# Side-chain swaps in a nanobody modelled against HlyU

The starting design is a 120-residue nanobody directed at the transcriptional activator HlyU from *Polymorphum gilvum*. All structures and binding effects described here are computed, not measured.

Target sequence: MGKIFGSLFKGDTKGDREPETVEVEYNGYRIVAAPRQANGQWQVAGRIVLETEGTLRQHEFVRADHLSSREDAADFTVRKAKLMIDQQGERIFG

Starting nanobody: QVQLQESGGGLVQPGGSLRLSCAASGSIRFILLTGWYRQTPGNQRELVATISFTGKKTYADSLKGRFTISRENAENTVYLQMNSLKPEDTAIYYCKYYILLRGGLTNEYWGQGTQVTVSS

A model of the two together, with the target as the first chain:
Amino acid sequence: MGKIFGSLFKGDTKGDREPETVEVEYNGYRIVAAPRQANGQWQVAGRIVLETEGTLRQHEFVRADHLSSREDAADFTVRKAKLMIDQQGERIFG
Amino acid sequence: QVQLQESGGGLVQPGGSLRLSCAASGSIRFILLTGWYRQTPGNQRELVATISFTGKKTYADSLKGRFTISRENAENTVYLQMNSLKPEDTAIYYCKYYILLRGGLTNEYWGQGTQVTVSS
């Protein structure tokens, strides 16, 4: 099979077409689910944000889990982030 | 792209008041934190006040009671009301926005600064 570029006018313009994130507020944290597209699937990835005394603290995570749809990957990401918050609280940030 | 526009600085007598504003424009998905910092020559920028995405406000201890941070969500604008100004409040005041971008990335943006001078 030849290169996709040679046969397609419908370009995948990454820079301009970043998918919107799924964002949830949970127990004062903001969870940002940003699944990454890889090999026709969506890798579980996100960010947990908390403000403490005028400072933002952020934790990025990327998991090995891959799902077939972006929505499923985002939902999974949110569930994992909620578990991390429930289990670790602010210890997420080290 | 995000651009910040600061205004409201100037010359004021001791005991006077000023209100600084900082409007953010451009590709803004969500504002995580915004606030004000100030700097005198030869010194590091110091925190004045912040307001977070939950609405929580934080002030530098020495400024508590004299300065009030607020925001106008519909116009992505943050304000600093400065009352009972003293000569030691003379500084360049910078607004800062910490913004969530598309794709889940975050970035911080600084205003160009506005001079506040408190002098007789």

Numbering runs sequentially along each chain, without an antibody scheme. The nanobody lies against a glutamate-rich surface of strands and loops. CDR1 reaches target Glu20, Thr21, Glu23, Arg30 and Leu56. CDR2 covers target Glu25, Arg30 and the Glu51–Gly54 stretch, while CDR3 meets target Glu23, Val32, Arg47, Leu56 and Gln58.

Every swap is in the nanobody. Each mutant is built from and compared with the reference, meaning the best design so far.

## Arg29→Leu + Thr58→Ala

Arg29 in CDR1 forms salt bridges with target Glu20 and Glu23 and hydrogen-bonds to Thr21. Thr58 in CDR2 rests on target Glu53 and Gly54, hydrogen-bonding to the glycine backbone.

Predicted affinity falls sharply, and no reliable pose emerges. Neither new side chain can make those polar bonds, so either loss could be responsible.

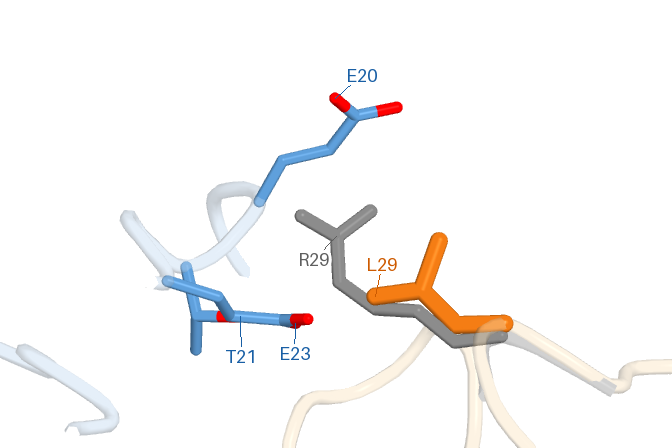
Arg29→Leu overlaid on the reference pose near target Glu20, Thr21 and Glu23, with the old side chain gray, the new one orange and target residues blue. Only one of the repeated predictions is pictured each time, with dashes for its possible hydrogen bonds; only those that persist from model to model count as bonds in the text.

## Lys56→Arg

Lys56 in CDR2 forms a salt bridge with target Glu51.

The swap is predicted to be neutral, and lysine stays. Arginine keeps the bridge and adds a hydrogen bond to that glutamate's backbone, suggesting that either positive side chain serves.

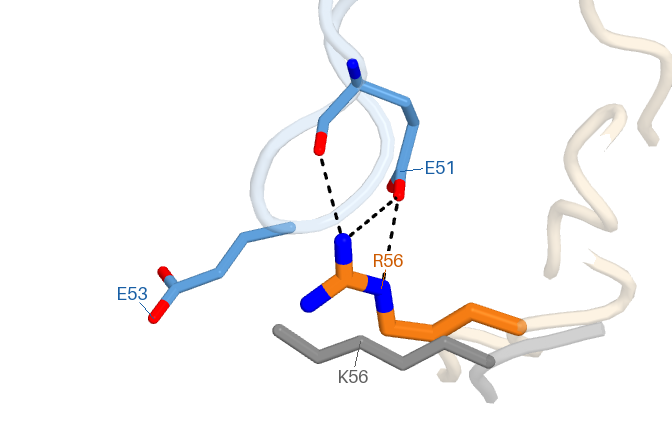
Lys56→Arg beside target Glu51 and Glu53.

## Arg29→Asn + Lys56→Ser

Arg29 pairs with target Glu20 and Glu23, and Lys56 with target Glu51.

This mutant badly underperforms in silico and cannot be placed with confidence. Short, uncharged polar groups probably cannot substitute for long cations on this acidic surface.

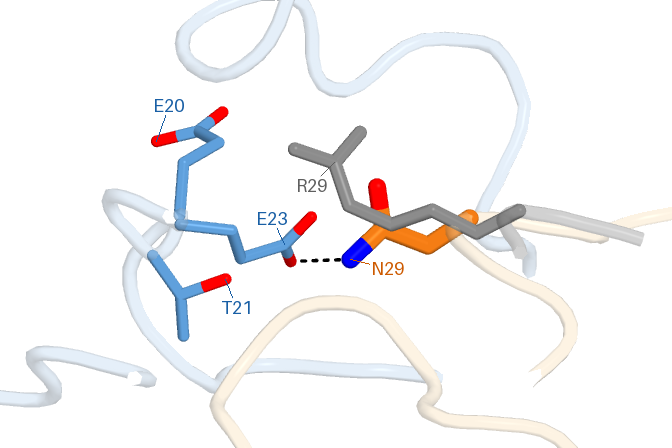
Arg29→Asn with target Glu20, Thr21 and Glu23.

## Leu32→Arg

Leu32 in CDR1 lies against target Leu56.

The swap is predicted to be strongly deleterious, leaving the pose uncertain. Despite the target's acidity, this spot is hydrophobic, and burying a bulky charge there is probably costly.

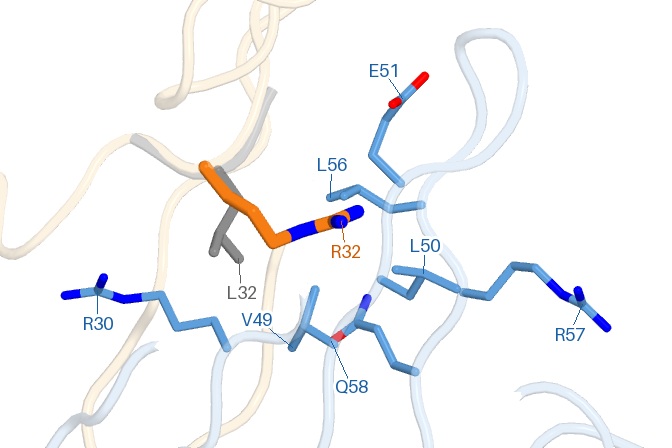
Leu32→Arg overlaid on the reference pose, with target Arg30, Val49, Glu51 and Leu56.

## Thr50→Gln + Thr106→Ser

Thr50 in CDR2 touches target Gly54. Thr106 in CDR3 sits against target Arg47 and Gln58 and hydrogen-bonds to the latter.

The modelled interaction gets much weaker, with no dependable pose. Glutamine may crowd the target loop, or serine may miss the packing of threonine's methyl group.

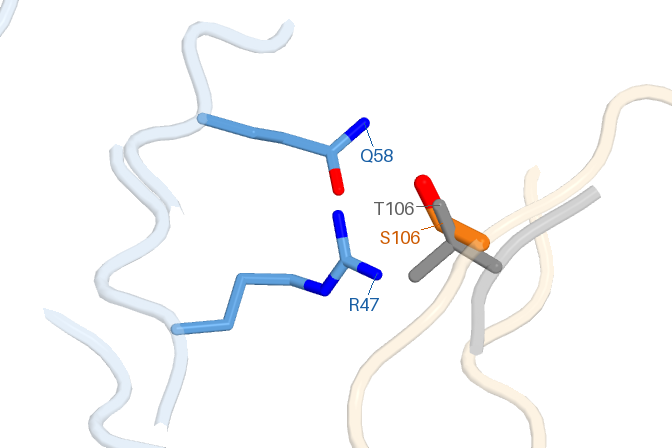
Thr106→Ser overlaid on the reference pose, beside target Arg47 and Gln58.

## Thr34→Gln + Leu105→Arg

Thr34 in CDR1 has no consistent target contact, and Leu105 in CDR3 only grazes target Arg47.

The pair is predicted to be beneficial, and this mutant becomes the reference. Gln34 still has no regular partner and Arg105 merely brushes the same arginine, so the contacts do not explain the gain. Added positive charge near an acidic target may contribute.

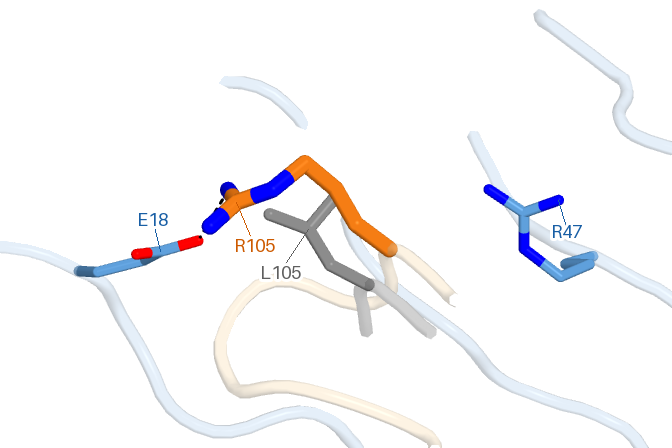
Leu105→Arg near target Glu18 and Arg47.

## Lys56→Tyr + Gly104→Glu

Lys56 pairs with target Glu51, while the backbone of Gly104 in CDR3 hydrogen-bonds to target Arg47.

Predicted affinity falls steeply, and the pose is unresolved. Tyrosine cannot form the salt bridge, and glutamate adds bulk and negative charge near an already acidic surface. Either could account for the result.

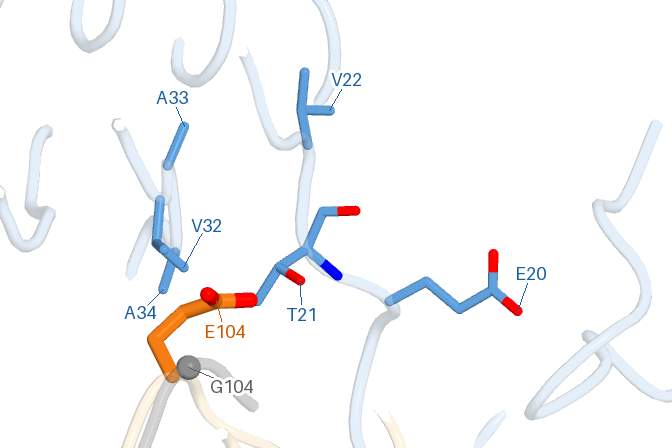
Gly104→Glu overlaid on the reference pose, near target Glu20, Thr21, Val32 and Ala34.

## Ser52→Ala + Lys56→Arg

Both CDR2 residues meet target Glu51, Ser52 through packing and Lys56 through a salt bridge.

The mutant outperforms the reference in silico and replaces it. Ala52 and Arg56 preserve those contacts. Because Arg56 alone was neutral in the starting design, the gain may come from alanine or from the combination. A methyl group may suit a position that packs without hydrogen-bonding.

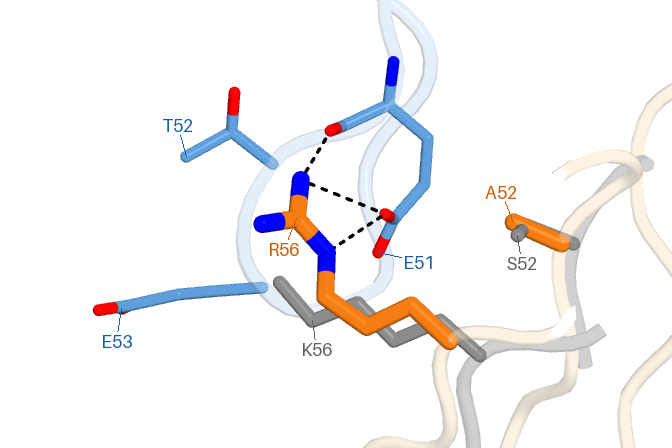
Lys56→Arg + Ser52→Ala beside target Glu51, Thr52 and Glu53.

## Thr58→Arg + Thr106→Pro

Thr58 hydrogen-bonds to the target Gly54 backbone, and Thr106 to target Gln58.

Together the swaps are predicted to be very harmful. Arg58 loses the glycine contact and bonds to the target Glu53 backbone without forming a salt bridge. Pro106 still lies against target Arg47 and Gln58 but makes no hydrogen bond. Losing the threonines' short-range bonds is a plausible cause.

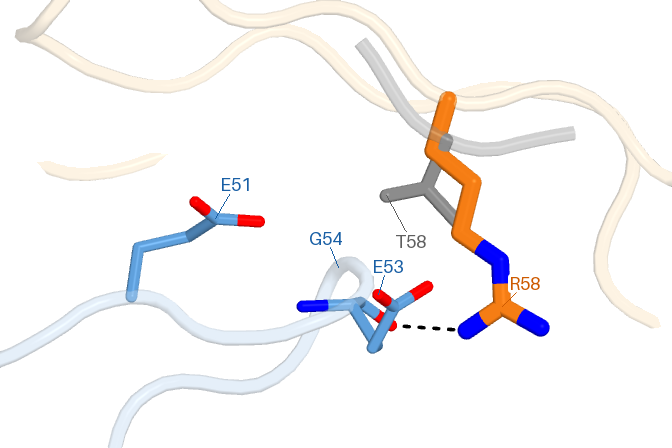
Thr58→Arg with target Glu51, Glu53 and Gly54.

## Arg56→Met + Gly104→Arg

Arg56 bridges to target Glu51, and Gly104 bonds to target Arg47 through its backbone.

The modelled interaction becomes far weaker, and no convincing pose is found. As in the Tyr56 mutant, the charge at 56 and the glycine disappear together. Position 104 may lack room for a large side chain of either charge, but its effect is not isolated.

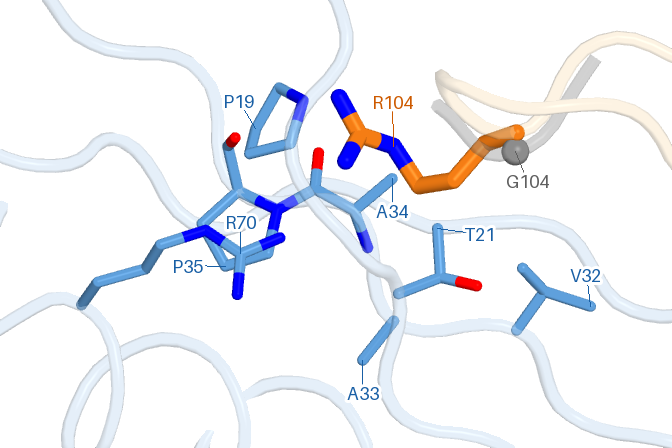
Gly104→Arg overlaid on the reference pose, near target Pro19, Thr21, Ala34 and Arg70.

## Tyr98→His

Tyr98 in CDR3 leans on target Leu56. Its hydrogen bond to target Gln58, seen in the starting design, is absent from the current reference.

Predicted affinity rises, and the mutant is adopted as the reference. His98 keeps the leucine contact and hydrogen-bonds to the glutamine. The smaller ring probably positions its polar group better.

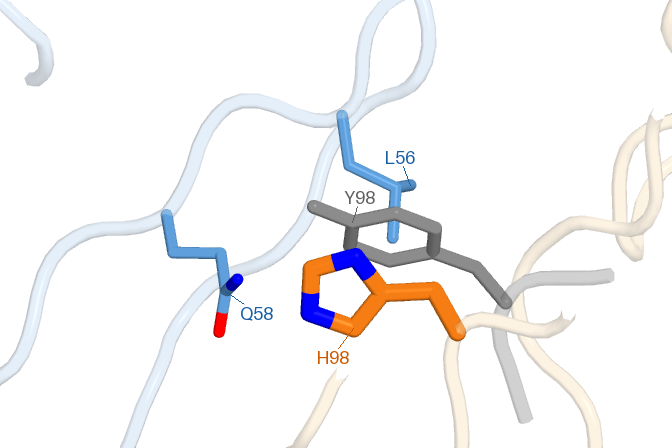
Tyr98→His beside target Leu56 and Gln58.

## Ala52→Asn + Phe53→Arg

Ala52 touches target Glu51, and its CDR2 neighbour Phe53 lies across target Glu25, Tyr29 and Arg30.

This combination is predicted to be highly deleterious. Asn52 gains a hydrogen bond to target Glu51 and Arg53 a salt bridge to target Glu25, but Arg53 also sits close to target Arg30. Nanobody Arg29 loses its bond to the target Thr21 backbone. Charge repulsion and lost aromatic packing may outweigh the new bonds.

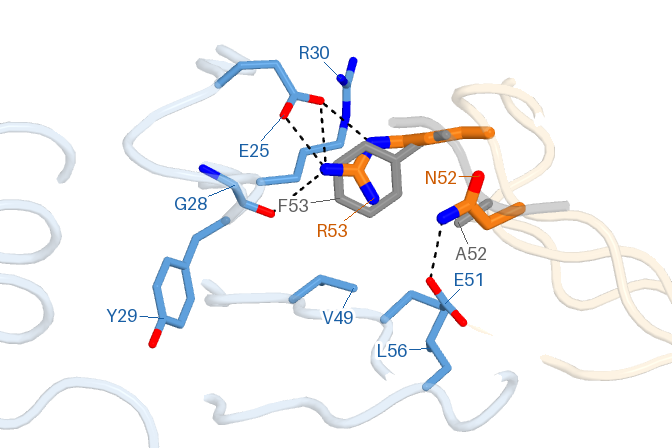
Phe53→Arg + Ala52→Asn among target Glu25, Tyr29, Arg30 and Glu51.

## Phe53→Tyr + Leu100→Phe

Phe53 covers target Glu25, Tyr29 and Arg30, while Leu100 in CDR3 contacts target Glu23 and Val32.

The mutant underperforms in silico by a wide margin. Tyr53 hydrogen-bonds to the target backbone at Gly28, Val49 and Glu51, but of its former packing partners keeps only Arg30. Phe100 retains target Val32 and trades Glu23 for Arg47 and Val49. Nanobody Arg102 now touches target Glu18, while Arg29 loses its bridge to target Glu20. The larger side chains may shift the fit.

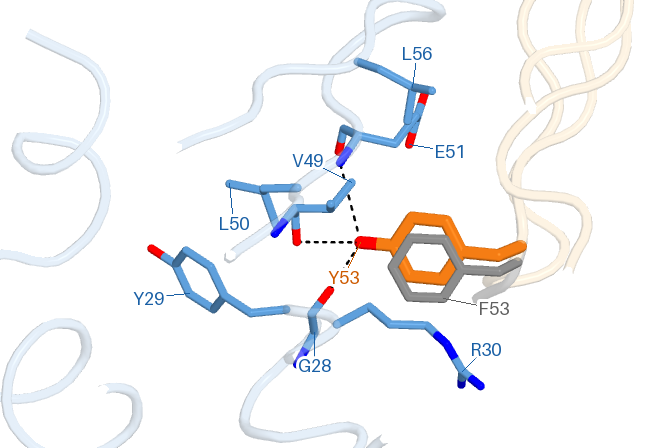
Phe53→Tyr with target Gly28, Arg30, Val49 and Glu51.

## Ala52→Pro + Arg105→Val

Ala52 rests on target Glu51. In the current reference, Arg105 forms a salt bridge with target Glu18.

Predicted affinity drops far below that of the reference. Pro52 keeps its contact, but Val105 only skims target Arg47. Nanobody Arg56 also loses its bridge to target Glu51, and Thr58 its packing on target Gly54. Proline may distort CDR2, compounding the lost charge.

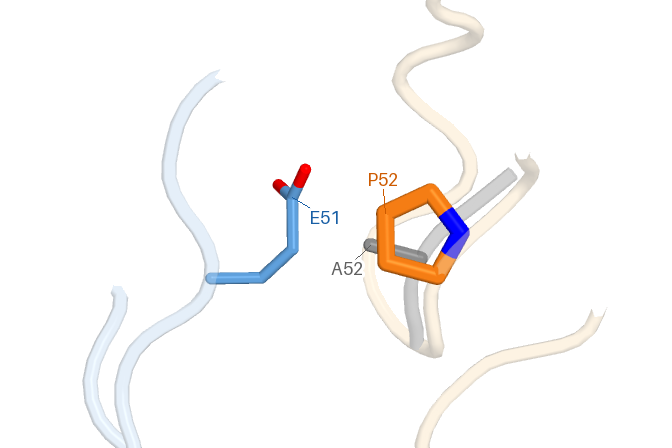
Ala52→Pro beside target Glu51.

## Phe30→Ile + Arg105→Leu

Phe30 in CDR1 lies against target Arg30, and Arg105 pairs with target Glu18.

The modelled interaction gets weaker. Ile30 contacts target Glu23 instead, and Leu105 makes only glancing contact with target Arg47. Losing the ring against arginine, the salt bridge or both could explain this.

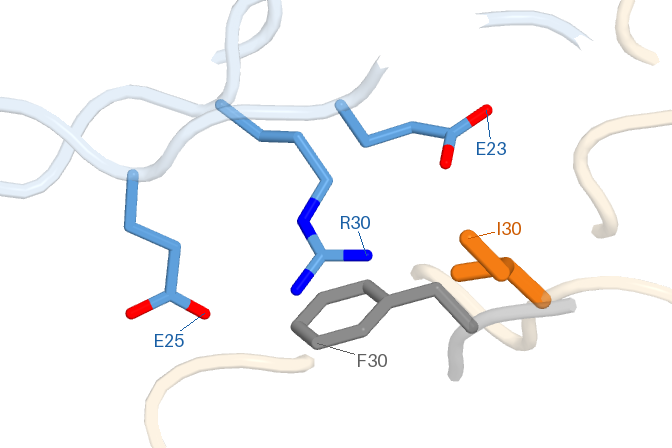
Phe30→Ile near target Glu23, Glu25 and Arg30.

## Gly103→Ser + Arg105→Leu

Gly103 in CDR3 lightly touches target Glu18, Pro19, Thr21 and Ala34, while Arg105 bridges to that glutamate.

The pair is predicted to be harmful. Ser103 brushes only target Thr21, and Leu105 again just reaches target Arg47. The missing Glu18 bridge, shared with the previous mutant, is a likely contributor, though serine may also restrict the loop.

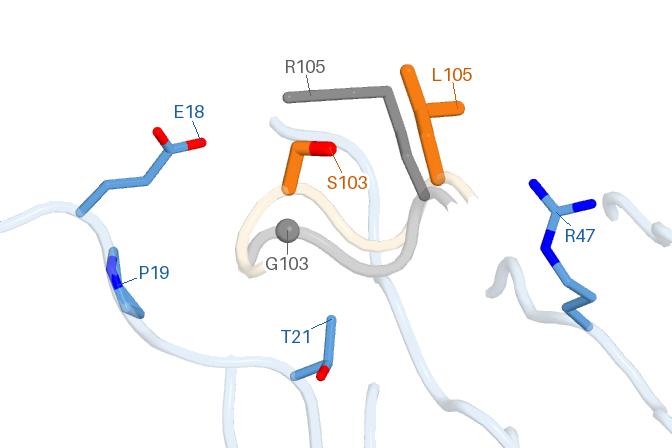
Gly103→Ser + Arg105→Leu near target Glu18, Pro19, Thr21 and Arg47.

## The final design and what the target favors

The best design carries Thr34→Gln + Ser52→Ala + Lys56→Arg + Tyr98→His + Leu105→Arg. It far outperforms the starting nanobody in silico, and its interface is predicted with confidence.

Final nanobody: QVQLQESGGGLVQPGGSLRLSCAASGSIRFILLQGWYRQTPGNQRELVATIAFTGRKTYADSLKGRFTISRENAENTVYLQMNSLKPEDTAIYYCKYHILLRGGRTNEYWGQGTQVTVSS

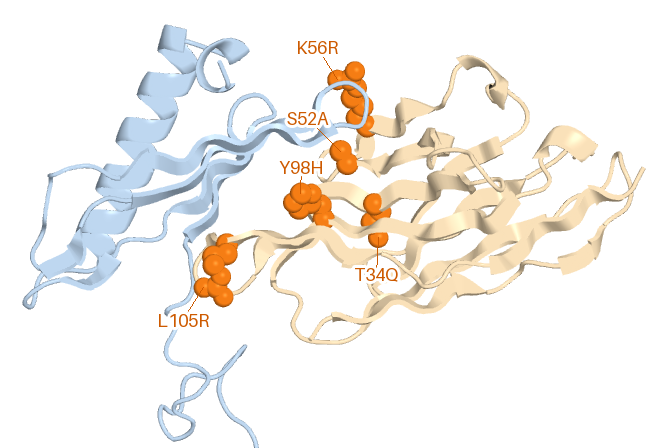
The final complex, with the target pale blue, the nanobody pale orange and side chains that differ from the start as orange spheres.

The predictions favor positive side chains placed opposite target glutamates: Arg29 at Glu20 and Glu23, arginine or lysine at position 56 facing Glu51, and Arg105 at Glu18.

They also favor nonpolar packing, with nanobody Leu32 and Leu33 on target Leu56, Leu100 on target Val32, and Phe30 and Phe53 on target Arg30. Compact residues complete the fit. Nanobody Thr50, Ala52 and Thr58 meet the target's Glu51–Gly54 stretch, His98 and Thr106 hydrogen-bond to target Gln58, and the Gly104 backbone bonds to target Arg47.

The models disfavor removing the paired charges, placing arginine against target Leu56 or Arg30, and adding bulk at nanobody positions 50, 52, 58, 100 or 104. Apart from Leu32→Arg, these cautions rest on double swaps and are less certain for any single position.